# A nanobody on the helical face of ribosomal protein L29

An arginine stands amid the leucine, methionine, alanine and isoleucine side chains of a helical surface on bacterial 50S ribosomal protein L29. This surface is the site for the nanobody examined here. All complexes are computed models, and every effect on binding is inferred from them rather than measured.

Target: MARGWESKAIESQQDDAERKPAERSPLTPDERARLQQRAGLQLALAETQAQMGAACRPAHREMLKLRLDAIQDQLKDL

Starting nanobody: QVQLQESGGGLVQAGGSLRLSCAASGSISSIIFIGWYRQAPGKQRELVAAITISGNTAYANSVKGRFTISRDNAANTVYLQMNSLKPEDTAVYYCNVLAEPDPPNLSEYWGQGTQVTVSS

Modelled complex:
Amino acid sequence: MARGWESKAIESQQDDAERKPAERSPLTPDERARLQQRAGLQLALAETQAQMGAACRPAHREMLKLRLDAIQDQLKDL
Amino acid sequence: QVQLQESGGGLVQAGGSLRLSCAASGSISSIIFIGWYRQAPGKQRELVAAITISGNTAYANSVKGRFTISRDNAANTVYLQMNSLKPEDTAVYYCNVLAEPDPPNLSEYWGQGTQVTVSS
């Protein structure tokens, strides 16, 4: 088979209204969205930190610090 | 996804003013960080001004006191007010945005650039 792909990681497209706590349920669309947001922010954070390490000009570093702080603030809200 | 439209560039005499706009369109959940960059011929692209979702700002030393970055959240638009323009401000100005579309896929976006030319 070309891809036995439908891995558990991408099977979250369910309209399940109720779930029992003792059973593992797929992620709801909202839970998946939040995980996607966190992952994106964590990646952007790492990229910004790397850019700051390579930046030589003080004003550039100041603006990257501003970006880094903004990403961290968004992560706190998740 | 997200598209950026820059406008407001053009030709102006030294001492004049221009207001650049960067309008973001598409399915946008939030705009986290906006930077204005510029690149003059033969020079490296430089970050000129930045503003965050919380309204914090920072500026390059060469433009402090002359340029003001601001935002209009209702219009998903960021402005760069450029006063007391000098010939050395001549460059292509680029809007750079870190934004979260809907559905989430946080990404960095660049405008196509708008030319600012300051003549003596």
């Amino acid at each position: 088979m070309a891809r036995g792909w439908e891995s558990k990681a991408i099977e979250s497209q369910q309209d399940d209204a109720e779930r029992k706590p003792a059973e593992r349920s797929p992620l709801t669309p909202d839970e998946r969205a939040r995980l996607q947001q966190r992952a994106g922010l964590q990646l952007a954070l790492a990229e910004t930190q790397a850019q700051m390490g390579a930046a030589c000009r003080p004003a550039h570093r100041e603006m990257l610090k501003l970006r880094l702080d903004a990403i961290q603030d968004q992560l706190k809200d998740l | 996804q997200v598209q950026l439209q820059e406008s407001g560039g053009g030709l102006v005499q030294a001492g004049g003013s221009l207001r650049l706009s960067c309008a973001a369109s598409g399915s946008i959940s939030s705009i986290i960080f906006i930077g204005w960059y510029r690149q003059a011929p033969g020079k490296q692209r430089e970050l000129v001004a930045a503003i965050t979702i919380s309204g914090n700002t920072a500026y390059a030393n060469s433009v402090k006191g002359r340029f003001t970055i601001s935002r209009d959240n209702a219009a998903n638009t960021v402005y760069l007010q450029m006063n007391s323009l000098k010939p050395e401000d001549t460059a292509v100005y680029y809007c750079n945005v870190l934004a979260e579309p809907d559905p989430p896929n946080l990404s960095e976006y660049w405008g196509q650039g708008t030319q600012v030319t300051v003549s003596s």

Numbering is sequential along each chain. The arginine, target R67, forms a salt bridge with binder E108. The binder's CDR1 and CDR2 lie along the same helix, between target E62 and Q74, while CDR3 also reaches a second helix around Q37 and L41. Each trial modifies the reference, the best design so far, and its replacements are carried forward only if it becomes the new reference.

## CDR3 and the two helices

Under L98F, predicted binding falls sharply. Binder L98 in CDR3 rests against target I71, whereas the phenylalanine variant cannot be placed reliably. The ring may be too bulky for this arrangement of the interface.

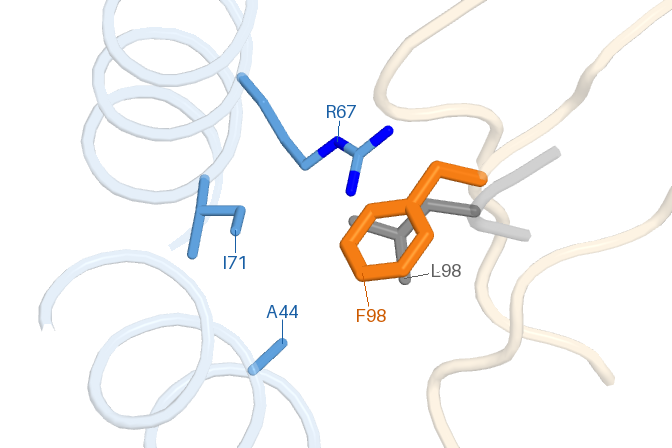
L98F near target A44, R67 and I71, with the old side chain in gray, the new in orange and target residues in blue. Each close-up shows one of several predicted models, with close polar atoms joined by dashes; a bond that most other predictions lack is treated as absent in the text.

The S54R + L98F variant is also predicted to be a greatly impaired binder. Binder S54 in CDR2 has no consistent partner, and no dependable complex emerges. Since L98F alone does as badly, the arginine's effect is unknown.

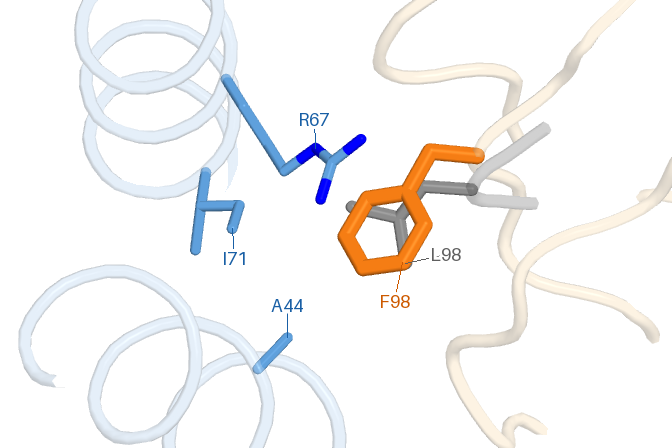
L98F beside target A44, R67 and I71.

Introduced into CDR3, P104G is a large setback for modelled binding. The proline contacts target A33, Q36 and Q37, and its backbone hydrogen-bonds to Q36. With glycine the placement becomes uncertain, perhaps because this pose needs the proline's contacts and rigidity.

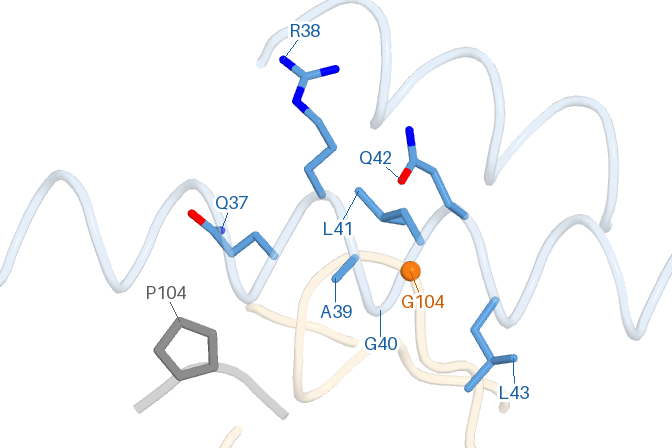
P104G, laid onto the earlier pose, near target Q37, G40 and L41.

With I32H + A50L + L106T, expected affinity moves far downward, and the model finds no trustworthy pose. The original residues contact target A70 and Q74, M63, and G40 and L41, respectively. Added polarity at 32 and 106 or crowding at 50 could be responsible.

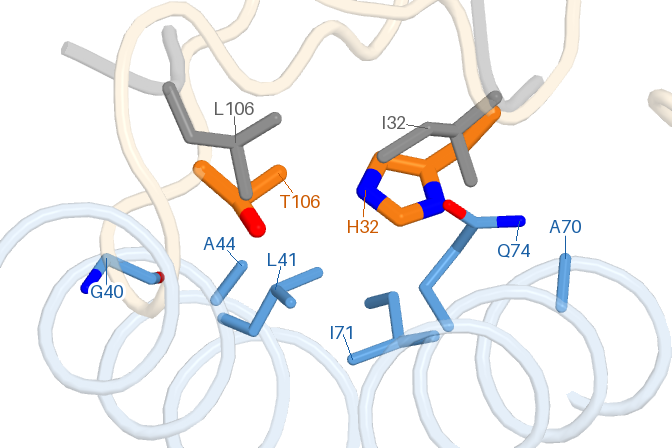
I32H and L106T, laid onto the earlier pose, near target G40, L41, A70 and Q74.

For A58W + E100Q + L106V, the prediction is better binding, and this design becomes the reference. In CDR2, W58 adds a hydrogen bond to target E62, which alanine only touched, and extends to L66. In CDR3, E100 merely grazed target Q37, whereas Q100 hydrogen-bonds to its backbone and lies against Q37 and L41. V106 trades G40 for A44 while keeping L41. The pose also shifts, so no single replacement can take the credit.

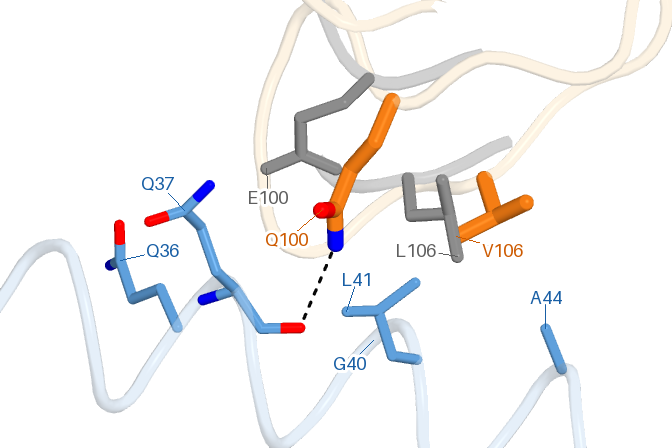
L106V and E100Q among target Q36, Q37, G40, L41 and A44.

## Around target R67

With F33V + P104G, predicted binding goes up, giving a new reference. In CDR1, F33 lay across target L66, R67 and A70, while the smaller valine meets M63 and R67. Binder N96 gains a hydrogen bond to R67, Q100 gains one to Q37, and I53 reaches Q74, although I32 and L98 lose contact with I71. Proline 104 only skims Q36 and G40 after the shift, as does glycine, which may explain why its removal is now tolerated.

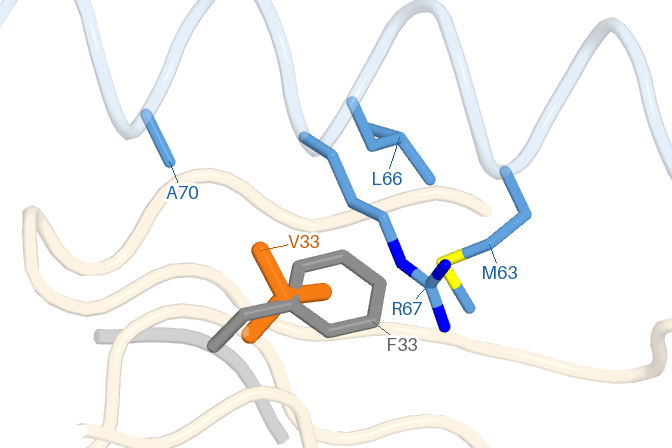
F33V beside target M63, L66, R67 and A70.

The E108Q variant is modelled as an impaired binder. Glutamine at this CDR3 position still touches target R67, but a neutral hydrogen bond replaces the salt bridge. Because the side chains are similar in size, the lost charge is the likely cause.

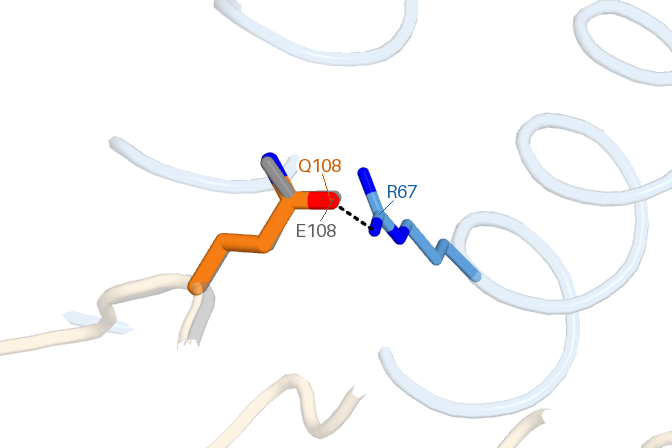
E108Q facing target R67.

Introduced into this reference, L98F is roughly neutral for predicted binding and is not retained. Both side chains lie against target R67. The backbone of binder I31 gains a hydrogen bond to Q74, while N96 loses its bond to R67. The rearranged interface apparently has room for the ring.

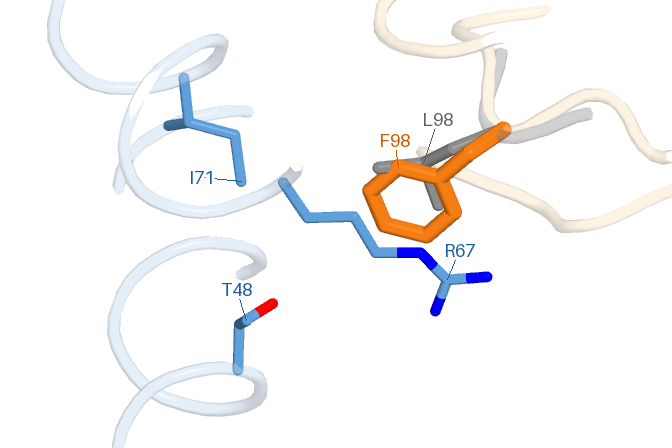
L98F near target T48, R67 and I71.

## CDR1 and CDR2 along the E62–Q74 helix

Under W58V, computed affinity drops steeply. Valine still touches target E62 and L66 but cannot donate the indole's hydrogen bond, and binder I53 loses Q74. The large ring may help to seat CDR2 as a whole.

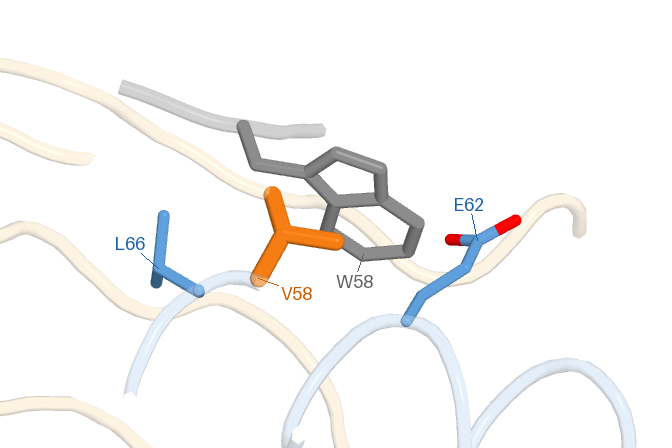
W58V beside target E62 and L66.

For T52P + E108V, the prediction is far worse, with no credible placement. Binder T52 in CDR2 had contacted target A70, and E108 had paired with R67. Valine removes that charge pairing and proline may distort the loop, but their effects cannot be separated.

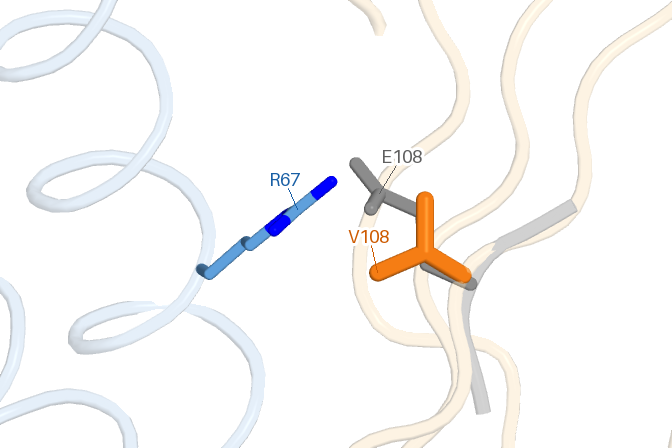
E108V, laid onto the earlier pose, near target R67.

With I32L, modelled binding goes up, and the replacement enters the reference. Isoleucine in CDR1 rests against target A70, whereas leucine only brushes L41, A70, I71 and Q74. These light contacts hardly explain the gain. Binder S54, however, acquires a hydrogen bond to target D73, suggesting that the neighbouring CDR2 settles more favourably.

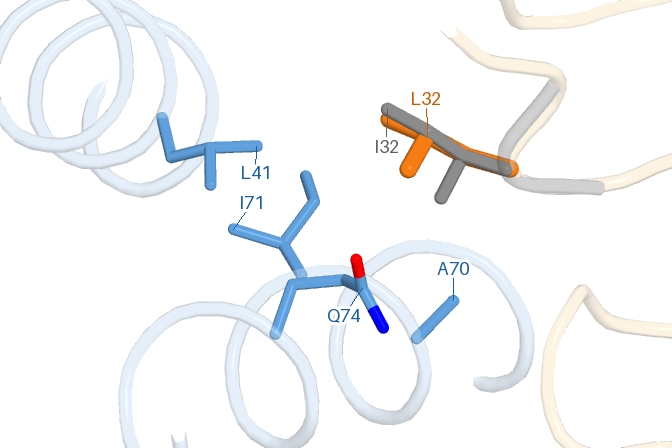
I32L among target L41, A70, I71 and Q74.

The S29R + W58V + L98F variant is predicted to be a much poorer binder. In CDR1, R29 grazes target Q37 where serine had no regular partner, and F98 adds I71 to its R67 contact. V58 keeps L66 but loses E62, while binder V33 and L47 lose M63, and I53 loses Q74. Given its earlier result, W58V is the likeliest cause.

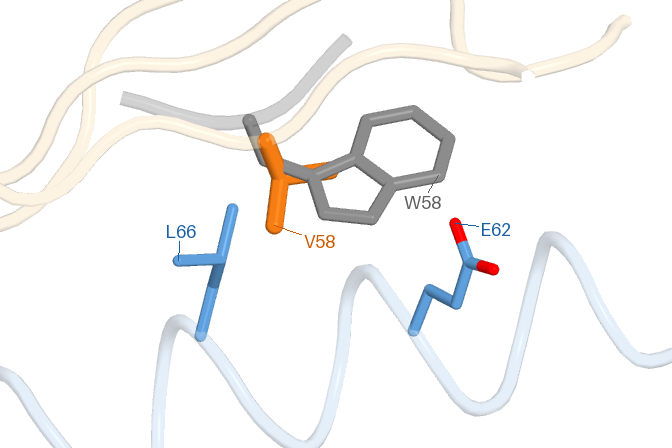
W58V near target E62 and L66.

## CDR3 and its neighbours at target R67 and I71

Introduced alone, L98F leaves expected binding about the same. The ring spans target R67 and I71, where leucine meets only R67. Binder E108 loses its close packing against the arginine, which may offset the added contact.

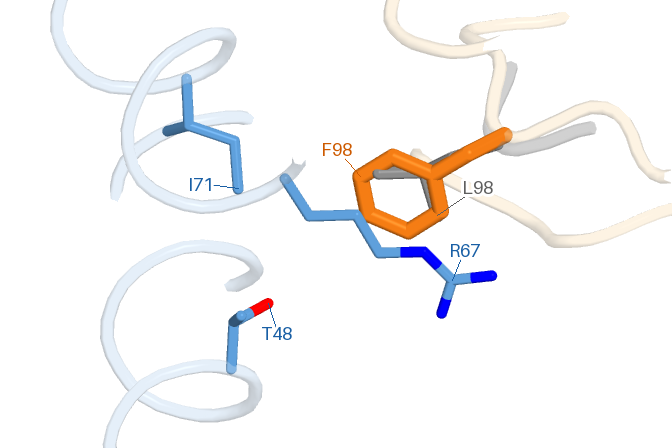
L98F alongside target T48, R67 and I71.

Under L98F + E108D, predicted affinity scarcely moves. F98 again reaches target I71, and aspartate preserves both the packing and the salt bridge with R67. Together with the glutamine result, this suggests that charge matters more than length at position 108.

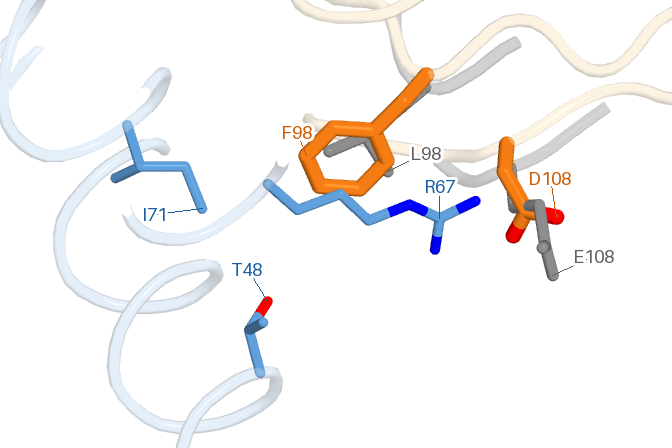
L98F and E108D around target T48, R67 and I71.

For S29R + S30V + L98F, the models show little difference. Neither CDR1 serine has a stable target contact. R29 now hydrogen-bonds to target Q37, V30 lightly touches Q37 and Q74, and F98 adds I71. Extra contacts at this edge evidently need not bring a benefit.

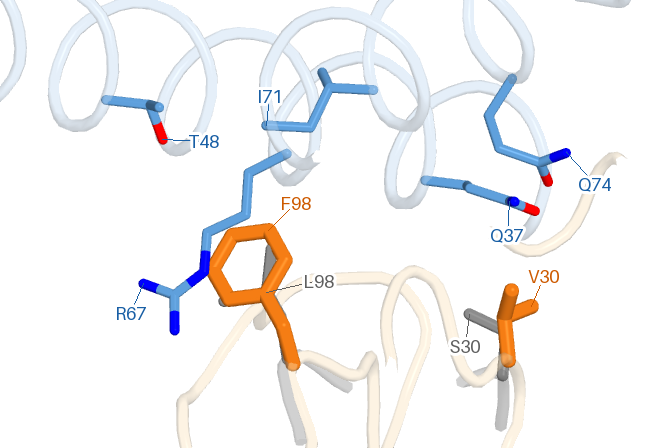
L98F and S30V near target Q37, T48, R67, I71 and Q74.

## CDR2 over target L66 and A70

With T52S + W58V, predicted binding stays about level, so the reference stands. Serine keeps threonine's contact with target L66 but loses A70, and V58 again retains only L66. Binder A50 gains M63, while E108 loses packing against R67. Since W58V is so costly beside T52, the smaller serine may compensate by letting CDR2 sit differently.

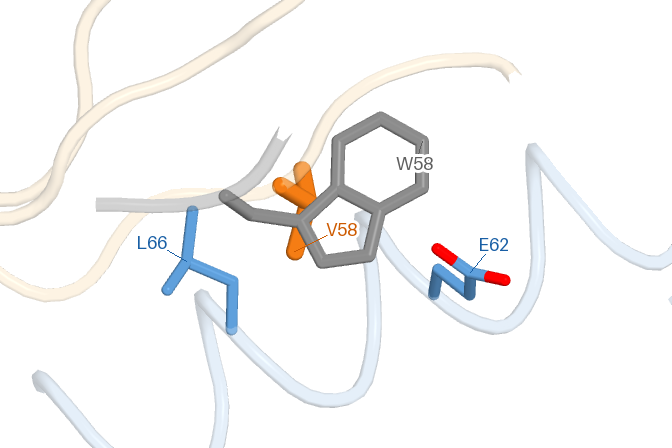
W58V next to target E62 and L66.

The I53M variant is computed to be a weaker binder. Isoleucine in CDR2 leans against target Q74, whereas methionine finds no lasting partner. A branched, less flexible side chain probably holds this contact better.

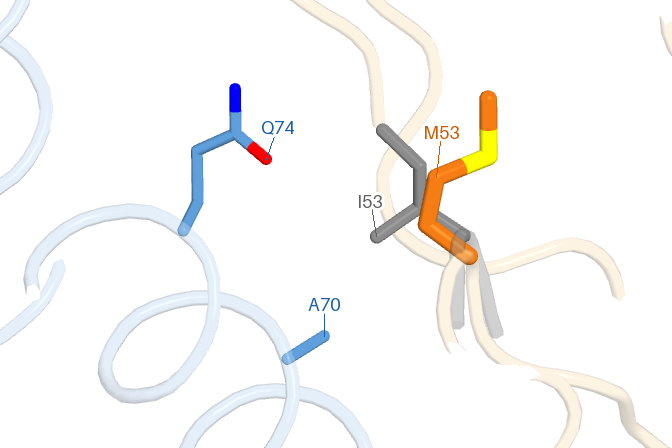
I53M near target A70 and Q74.

Introduced together, T52S + L98F improve predicted binding and become part of the reference. Serine only skims target L66 and A70, where threonine sat firmly, and F98 spans R67 and I71. Binder W58 gains A59 but gives up L66 and its hydrogen bond to E62, so that bond appears dispensable here. E108 loses some packing but keeps its salt bridge. Because L98F alone is neutral on the same reference, T52S seems to make the difference, at least alongside F98.

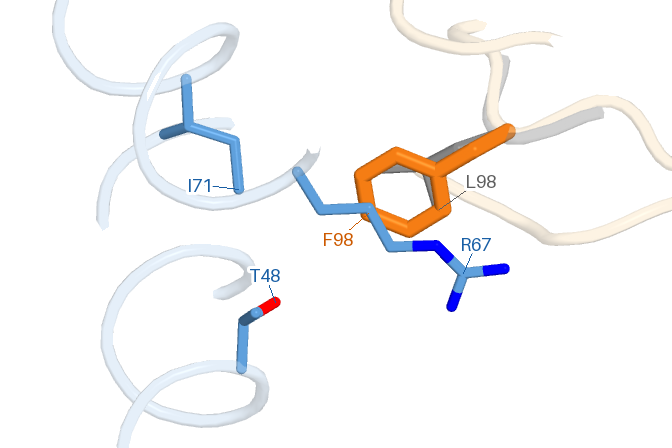
L98F beside target T48, R67 and I71.

## The resulting interface

The best design overall carries I32L + F33V + T52S + A58W + L98F + E100Q + P104G + L106V. It is predicted to bind far better than the starting nanobody, with a confidently modelled interface.

Final nanobody: QVQLQESGGGLVQAGGSLRLSCAASGSISSILVIGWYRQAPGKQRELVAAISISGNTWYANSVKGRFTISRDNAANTVYLQMNSLKPEDTAVYYCNVFAQPDPGNVSEYWGQGTQVTVSS

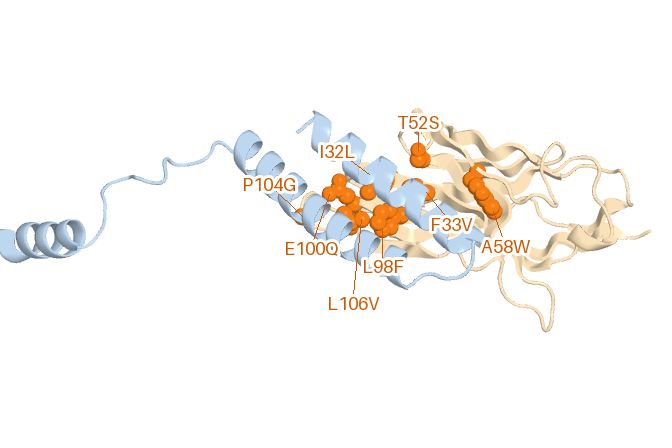
The final complex, with the target in pale blue, the binder in pale orange and side chains that differ from the start as orange spheres.

The predictions favour an acidic side chain at binder position 108 opposite target R67, with N96 supplying a hydrogen bond and V33 and leucine or phenylalanine at 98 providing nonpolar cover. Along the same helix, they favour leucine at 32 and isoleucine at 53 near target Q74, a small serine at 52, and tryptophan at 58 against A59 and E62. Binder S54 bonds to target D73, while framework Y37 and L47 cover M63 and framework Q44 bonds to R57. On the other helix, binder Q100, P103 and V106 meet target Q36, Q37, L41 and A44, although their separate contributions are untested.

The models argue against neutralising position 108, placing methionine at 53, or shrinking W58 while T52 remains. Phenylalanine at 98 and glycine at 104 are disfavoured in the starting design but accommodated once the interface has rearranged, so each is best judged together with its neighbours.